The target is a carph-isopro domain-containing protein from Neoroseomonas, possibly just one domain of it. Its site is a largely hydrophobic surface of helices and adjoining loops, with charged side chains around the edge.

Target sequence: MLDDIHISWIPLGMVLRELVSALGGQRVVAERLGVGVTAVSNWVVRDRVPAQHRLTLWQMALDAGLDWTPPGAEALRDKLRGASEAPEAA

The starting design is a 92-residue minibinder: SEEEEEAEAIFRFMLREVIELLQELEENGVPEEEADEILKDFVKLFVKLVKKNLSKEEIKILKKILKDVPPEEKKFAKMLLEELDEEEEEDD

Binder helix 1 lays F13 against target W58, L76 and the P70–A73 loop, pairs E17 and E20 with target R54, and hydrogen-bonds E24 to the backbone of target A51 and Q52. Helix 2 gathers F42, L45 and F46 around target L55.

Every structure and binding effect described here is a computational prediction, not a measurement. All mutations are in the binder, and each variant is made from and compared with the incumbent, the best design so far.

## Variant 1: E20I and L49A

Together, E20I and L49A are predicted to impair binding. In the starting design, E20 on helix 1 forms a salt bridge with target R54, and L49 on helix 2 packs against target W58, Q59 and L62. Isoleucine has no charge and alanine little reach, so either loss could matter. The variant cannot be placed reliably on the target, and neither mutation is kept.

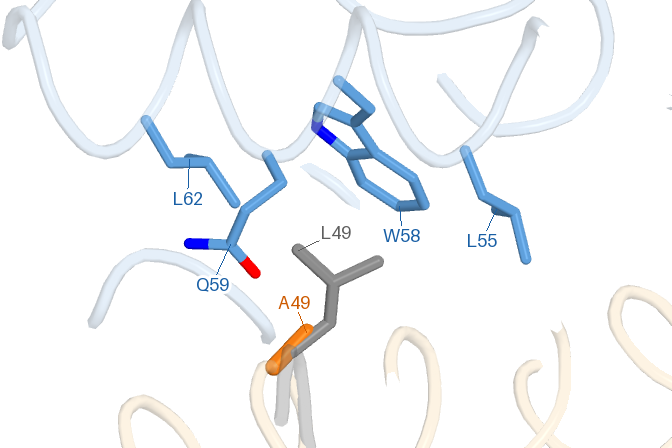
L49A, laid onto the earlier design's pose near target L55, W58, Q59 and L62, with the old side chain gray, the new one orange and target residues blue. Dashes in these pictures mark polar contacts in a single prediction; only those that persist from model to model count as bonds in the text.

## Variant 2: E6D and E17Q

E6D with E17Q, both on helix 1, is predicted to be harmless but brings no gain. The shorter D6 still lies against target K79 and adds a salt bridge to it, while Q17 trades packing and a salt bridge with target R54 for a hydrogen bond. The changes may cancel, or both may be minor. The starting design remains the incumbent.

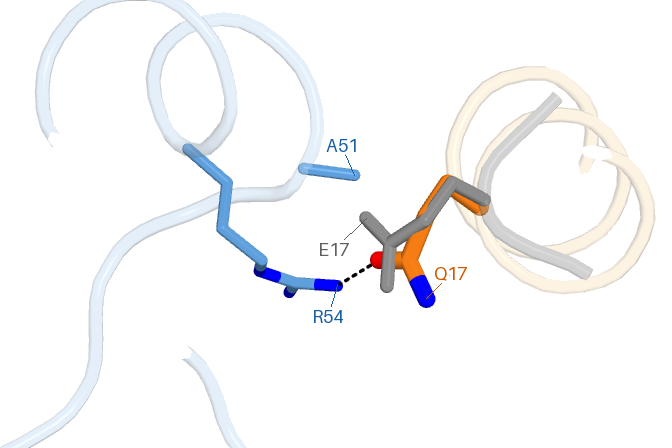
E17Q beside target A51 and R54.

## Variant 3: F46L

F46L ranks higher and becomes the incumbent. Both side chains pack against target L55 from helix 2, so the contacts alone do not explain the gain. Plausibly, leucine supplies enough hydrophobic surface while fitting more easily than a rigid ring.

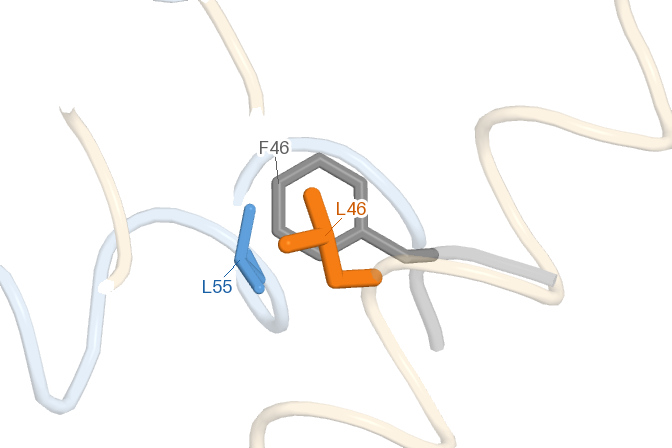
F46L next to target L55.

## Variant 4: L46A

Predicted affinity is lower with L46A. Where leucine packs against target L55, alanine offers only a methyl group, and no dependable pose emerges. Position 46 seems to prefer a medium-sized hydrophobic side chain, so L46 stays.

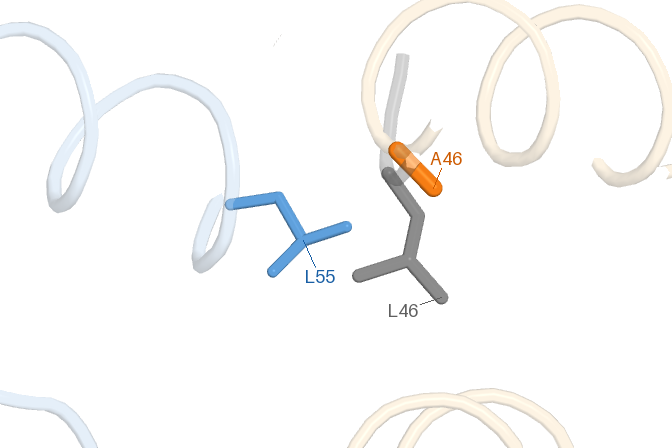
L46A with target L55.

## Variant 5: K52A and N53G

K52A and N53G are predicted to improve binding greatly, and both carry forward. In the incumbent, these helix 2 residues make only glancing contacts: K52 with target D63, and N53 with target W58, R77 and K79. Their replacements are just as marginal, A52 brushing target L80 and A83, and G53 target K79 and L80.

The gains come along helix 1, where E6 forms a salt bridge with target K79, I10 reaches target A75 and F13 reaches target L55, although binder L49 loses target Q59. Trimming two polar side chains may let the binder settle more snugly, but neither mutation can be credited alone.

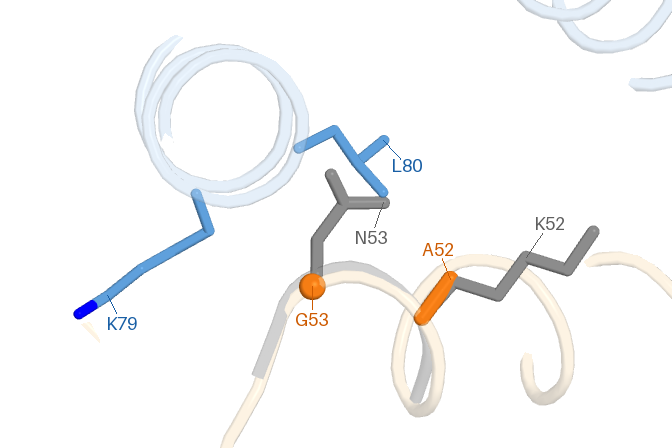
N53G and K52A near target K79 and L80, with the old binder laid onto the new pose.

## Variant 6: L21F

L21F is predicted to be harmful. The ring packs against target A51 and Q52 from helix 1, as leucine does, but binder I38 on helix 2 loses its contact with that glutamine. The extra bulk probably disturbs a neighbor without finding new surface, and L21 is retained.

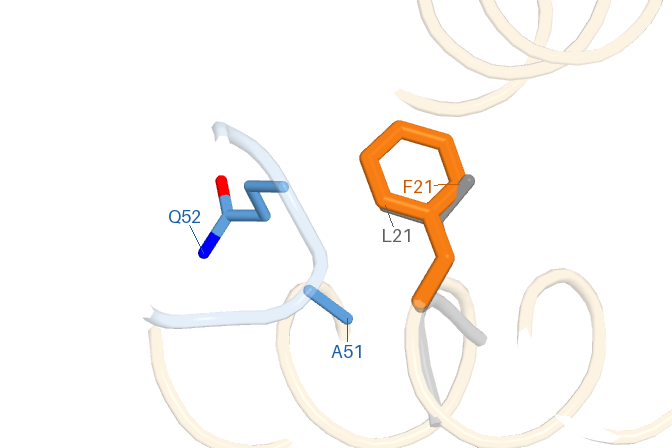
L21F against target A51 and Q52.

## Variant 7: F13H and F42Y

The pair F13H and F42Y ranks far lower and is dropped. F13 spans target L55, W58, G72, A73 and L76, whereas the smaller, more polar histidine keeps only the glycine and alanine. On helix 2, Y42 retains the contact with target L55, adds packing on target A51 and Q52, and hydrogen-bonds to the A51 backbone. Binder K48 also reaches target Q59. Lost hydrophobic burial at 13 is the likelier cause, though the tyrosine may contribute.

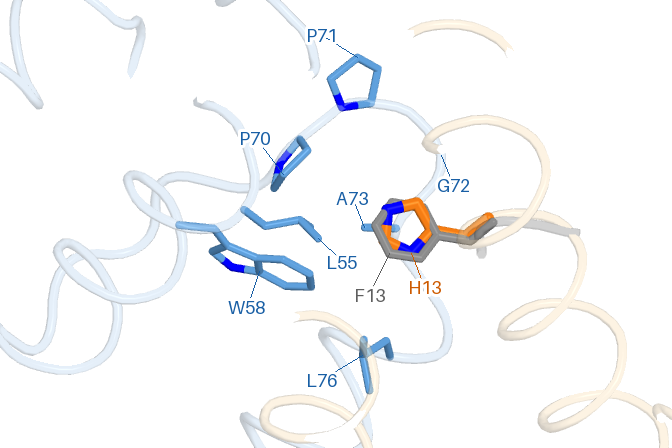
F13H among target L55, W58, L76 and the P70–A73 loop.

## Variant 8: N28E

N28E leaves predicted affinity essentially unchanged. Neither asparagine nor glutamate at this helix 1 position makes a persistent target contact, so the added charge presumably has no partner. The incumbent stands.

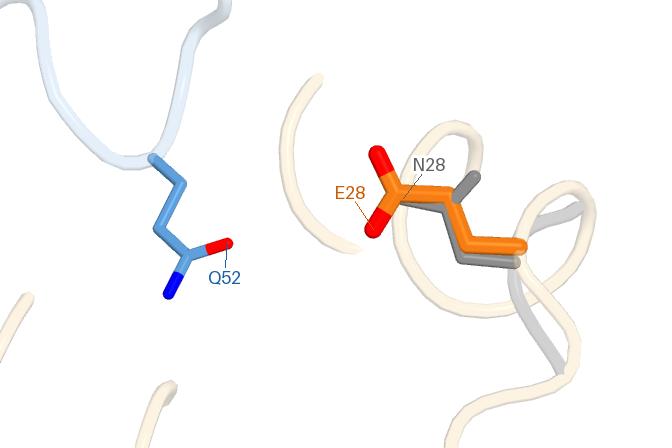
N28E with target Q52.

## Variant 9: F42N and E86K

F42N and E86K are predicted to be helpful, giving a new incumbent. N42 gives up phenylalanine's packing on target L55 and hydrogen-bonds to the backbone of target Q52, a job well suited to a short amide. Position 86 lies in a binder loop and has no lasting target contact before or after. The hydrogen bond is the more obvious explanation, but an indirect effect of the charge reversal cannot be excluded.

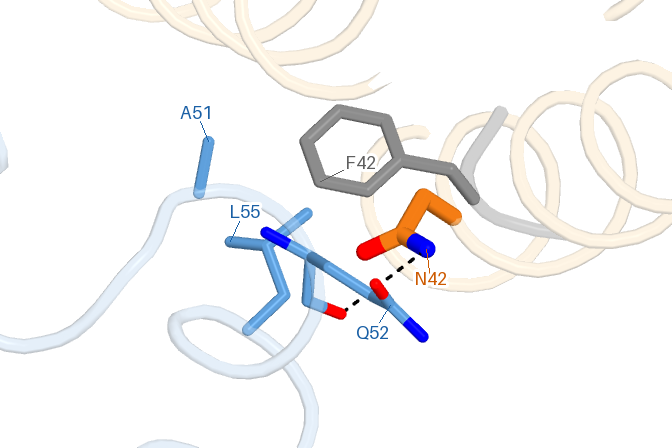
F42N near target A51, Q52 and L55.

## Variant 10: L54F

L54F ranks lower. From the loop after binder helix 2, either side chain packs against target K79, but with phenylalanine there, binder F13 loses target L55. The larger ring may shift how the binder sits, so the leucine stays.

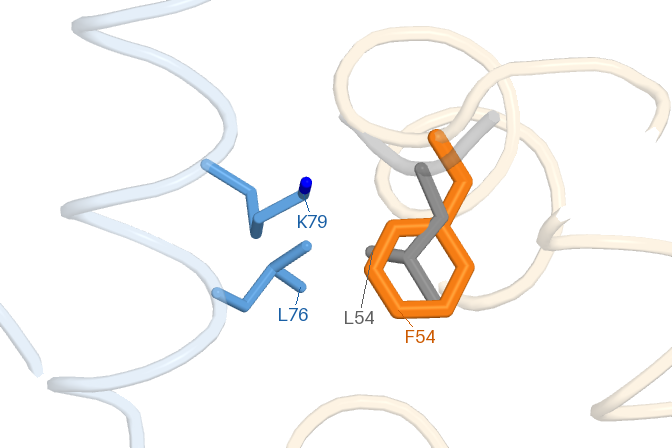
L54F beside target L76 and K79.

## Variant 11: L21F and E58Q

Combining L21F with E58Q is predicted to impair binding. F21 again keeps leucine's contacts with target A51 and Q52, while binder I38 loses its packing on Q52 and binder N42 its hydrogen bond there. On helix 3, neutral Q58 only grazes target K79, where E58 makes a salt bridge. Since L21F ranks lower by itself in variant 6, the cost of E58Q is uncertain. Neither is kept.

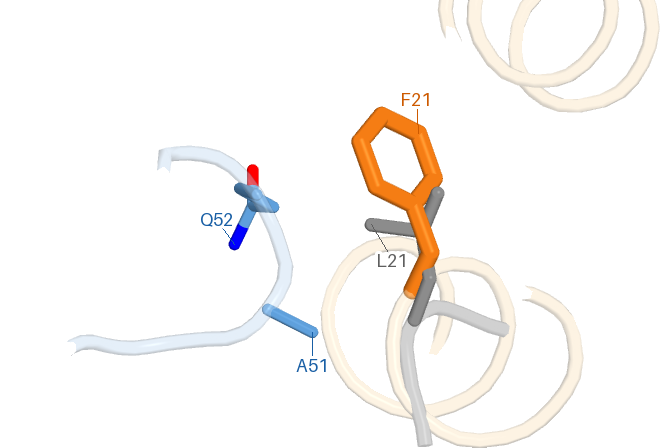
L21F with target A51 and Q52.

## Variant 12: I10E and E24M

With I10E and E24M, both on helix 1, predicted affinity is lower. E10 stays against target L76 and hydrogen-bonds to its backbone, but loses target A75 and brings a charge onto a hydrophobic patch. M24 packs on target P50, A51 and Q52 but cannot reproduce glutamate's backbone hydrogen bonds. Binder E6, F13 and V50 also lose target K79, L55 and L76, respectively. Both mutations look chemically mismatched, and both are discarded.

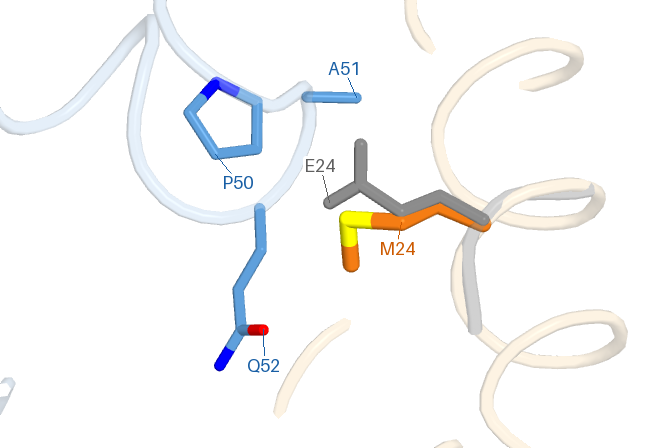
E24M against target P50, A51 and Q52.

## Variant 13: E6M

E6M is predicted to be harmless, with no advantage over the incumbent. Methionine packs against target K79 in place of glutamate's salt bridge, suggesting that this end of helix 1 does not need the charge. E6 stays.

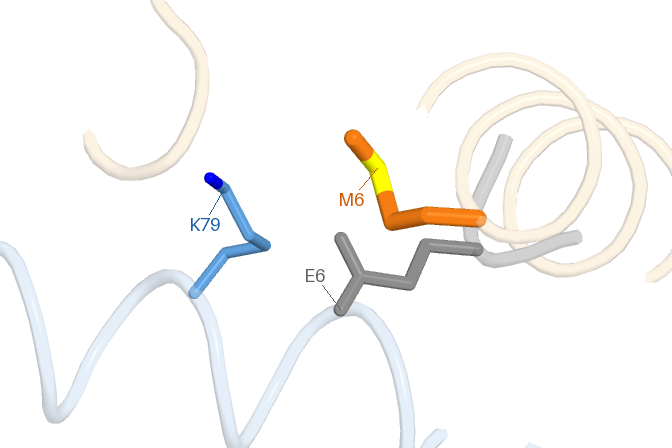
E6M beside target K79.

## Variant 14: E24T and L49V

E24T plus L49V is predicted to be very harmful. Threonine, apparently too short, loses glutamate's backbone hydrogen bonds and only skims target A51 and Q52. V49 keeps target W58 and adds target L62 and L80.

The packing shifts elsewhere too: binder E17 gains contact with target R54 and L55, and binder L54 with target L76, but binder I10 loses target A75 and F13 loses target L55 and L76. The new contacts evidently do not compensate, although the damage cannot be assigned to one mutation. The incumbent is unchanged.

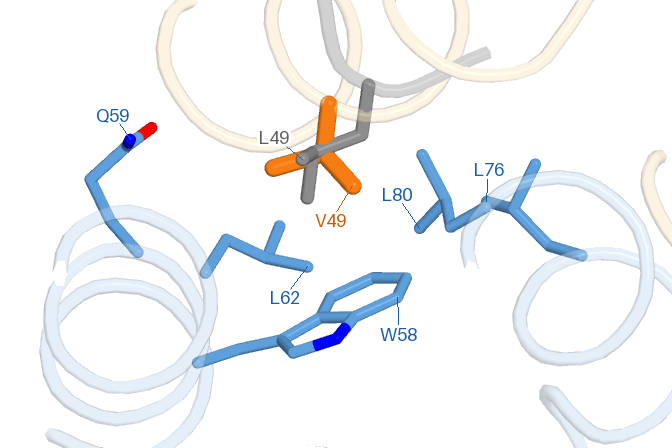
L49V among target W58, Q59, L62, L76 and L80.

## Variant 15: N42Y and L45D

Predicted affinity is far lower for N42Y with L45D, and neither is kept. Y42 exchanges the hydrogen bond to target Q52 for packing on target A51 and L55. L45 covers target L55, T56 and Q59 from helix 2, while D45 hardly reaches even the first of these. Binder E17 gains packing on target R54, but F13 loses target L55 and I38 loses target Q52. A carboxylate beside a hydrophobic surface is probably costly, though the tyrosine may share the responsibility.

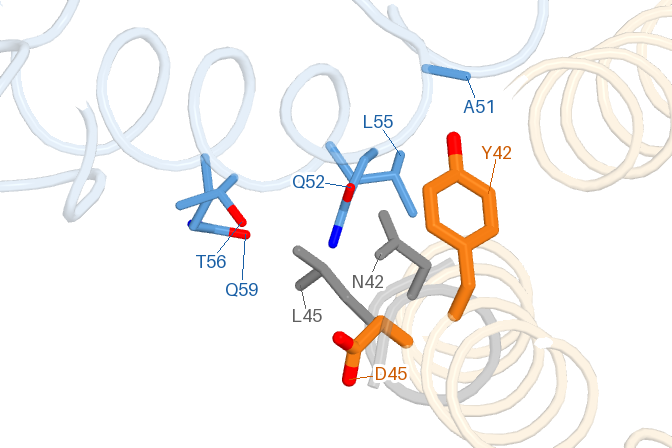
N42Y and L45D near target A51, Q52, L55, T56 and Q59.

## Variant 16: E17R and E24D

E17R together with E24D ranks far lower and is set aside. R17 hydrogen-bonds to the backbone of target P71, but replaces a salt bridge with a positive charge close to target R54. D24 keeps glutamate's charge yet touches only target A51, without the backbone hydrogen bonds, and binder F13 loses target L55. Repulsion at 17 and insufficient reach at 24 are both plausible causes.

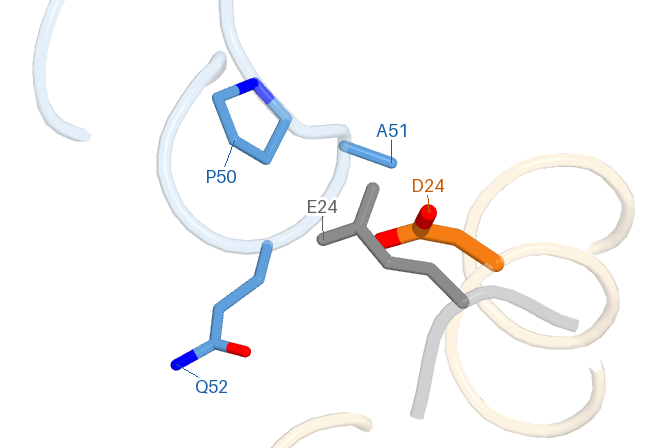
E24D beside target P50, A51 and Q52.

## Variant 17: L21Y and E58Q

L21Y and E58Q are predicted to be harmful, leaving the incumbent in place. Tyrosine packs on target A51 and Q52 as leucine does, and Q58 again gives up the salt bridge with target K79. Binder I38 and N42 lose their contacts with target Q52, and F13 loses target L55. The resemblance to variant 11 suggests that either ring crowds this corner.

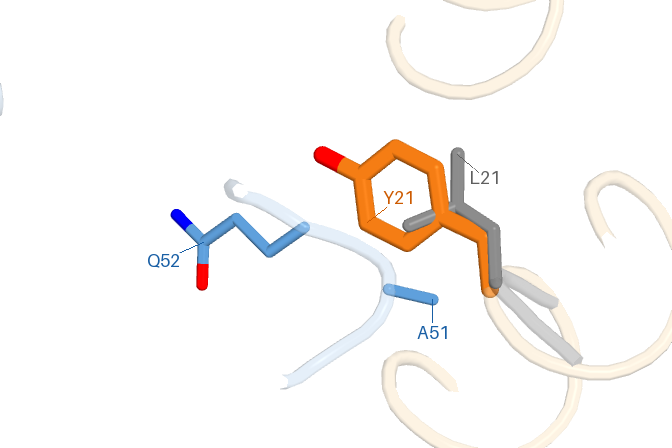
L21Y against target A51 and Q52.

## Variant 18: R16F and G53L

R16F with G53L is predicted to impair binding severely. On helix 1, R16 hydrogen-bonds to the backbone of target P71, while F16 finds no stable contact. L53 packs against target L76 and L80, where glycine makes only fleeting contacts, but binder I10, F13 and V50 lose target A75, L55 and L76, respectively. Leucine may prop the surfaces apart, though the lost hydrogen bond could also matter. Neither mutation carries forward.

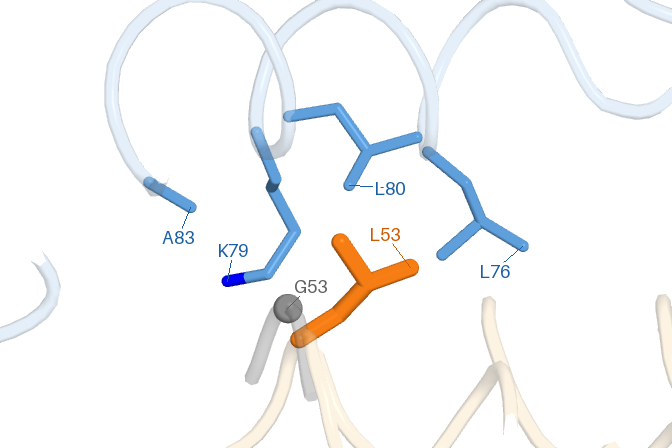
G53L among target L76, K79, L80 and A83.

## Variant 19: E58D

E58D ranks about level with the incumbent. Aspartate preserves the salt bridge from helix 3 to target K79, whose flexible side chain can presumably accommodate a shorter partner. E58 is retained.

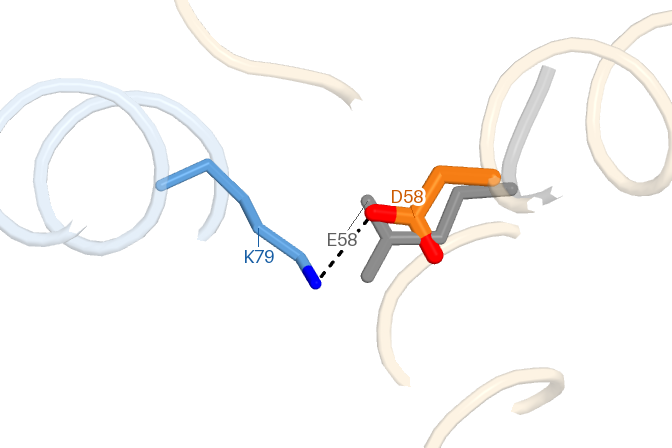
E58D with target K79.

## What this target wants

The best design overall is variant 9, carrying F42N, F46L, K52A, N53G and E86K. It ranks far higher than the start, and its interface is predicted with confidence.

Final sequence: SEEEEEAEAIFRFMLREVIELLQELEENGVPEEEADEILKDNVKLLVKLVKAGLSKEEIKILKKILKDVPPEEKKFAKMLLEELDKEEEEDD

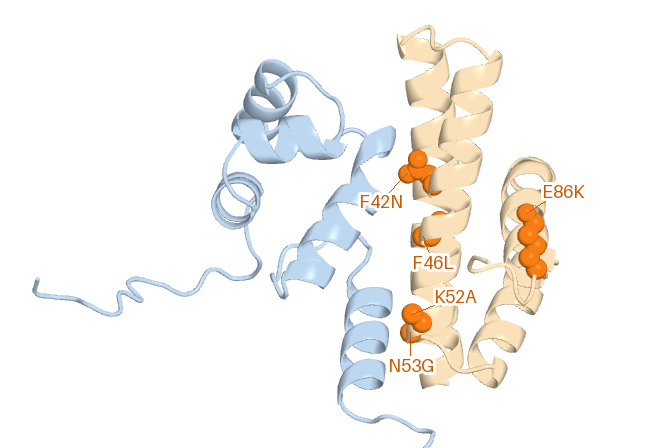
The whole final complex, with the target pale blue, the binder pale orange and side chains that differ from the start as orange spheres.

The predictions favor a hydrophobic center over target L55, W58 and L76, built from binder I10, F13, L45, L46, L49 and V50. Leucine at 46 has the most direct support, outranking both phenylalanine and alanine. Contact between binder F13 and target L55 disappears in many lower-ranking variants, which makes it a useful sign of good seating.

Around that center, the predictions favor side chains that reach the target backbone: binder R16 to P71, E24 to A51 and Q52, and N42 to Q52. They also favor acids at binder 17 and 20 facing target R54, and small residues at binder 52 and 53. These preferences rest on paired mutations and are less certain. Near target K79 there is latitude, with methionine tolerated at binder 6 and aspartate at 58.

The predictions argue against aromatic rings at binder 21 and 54 and, more tentatively, against polar or charged groups at 10, 13 and 45, a positive charge at 17, shorter side chains at 24 and 49, and bulk at 53.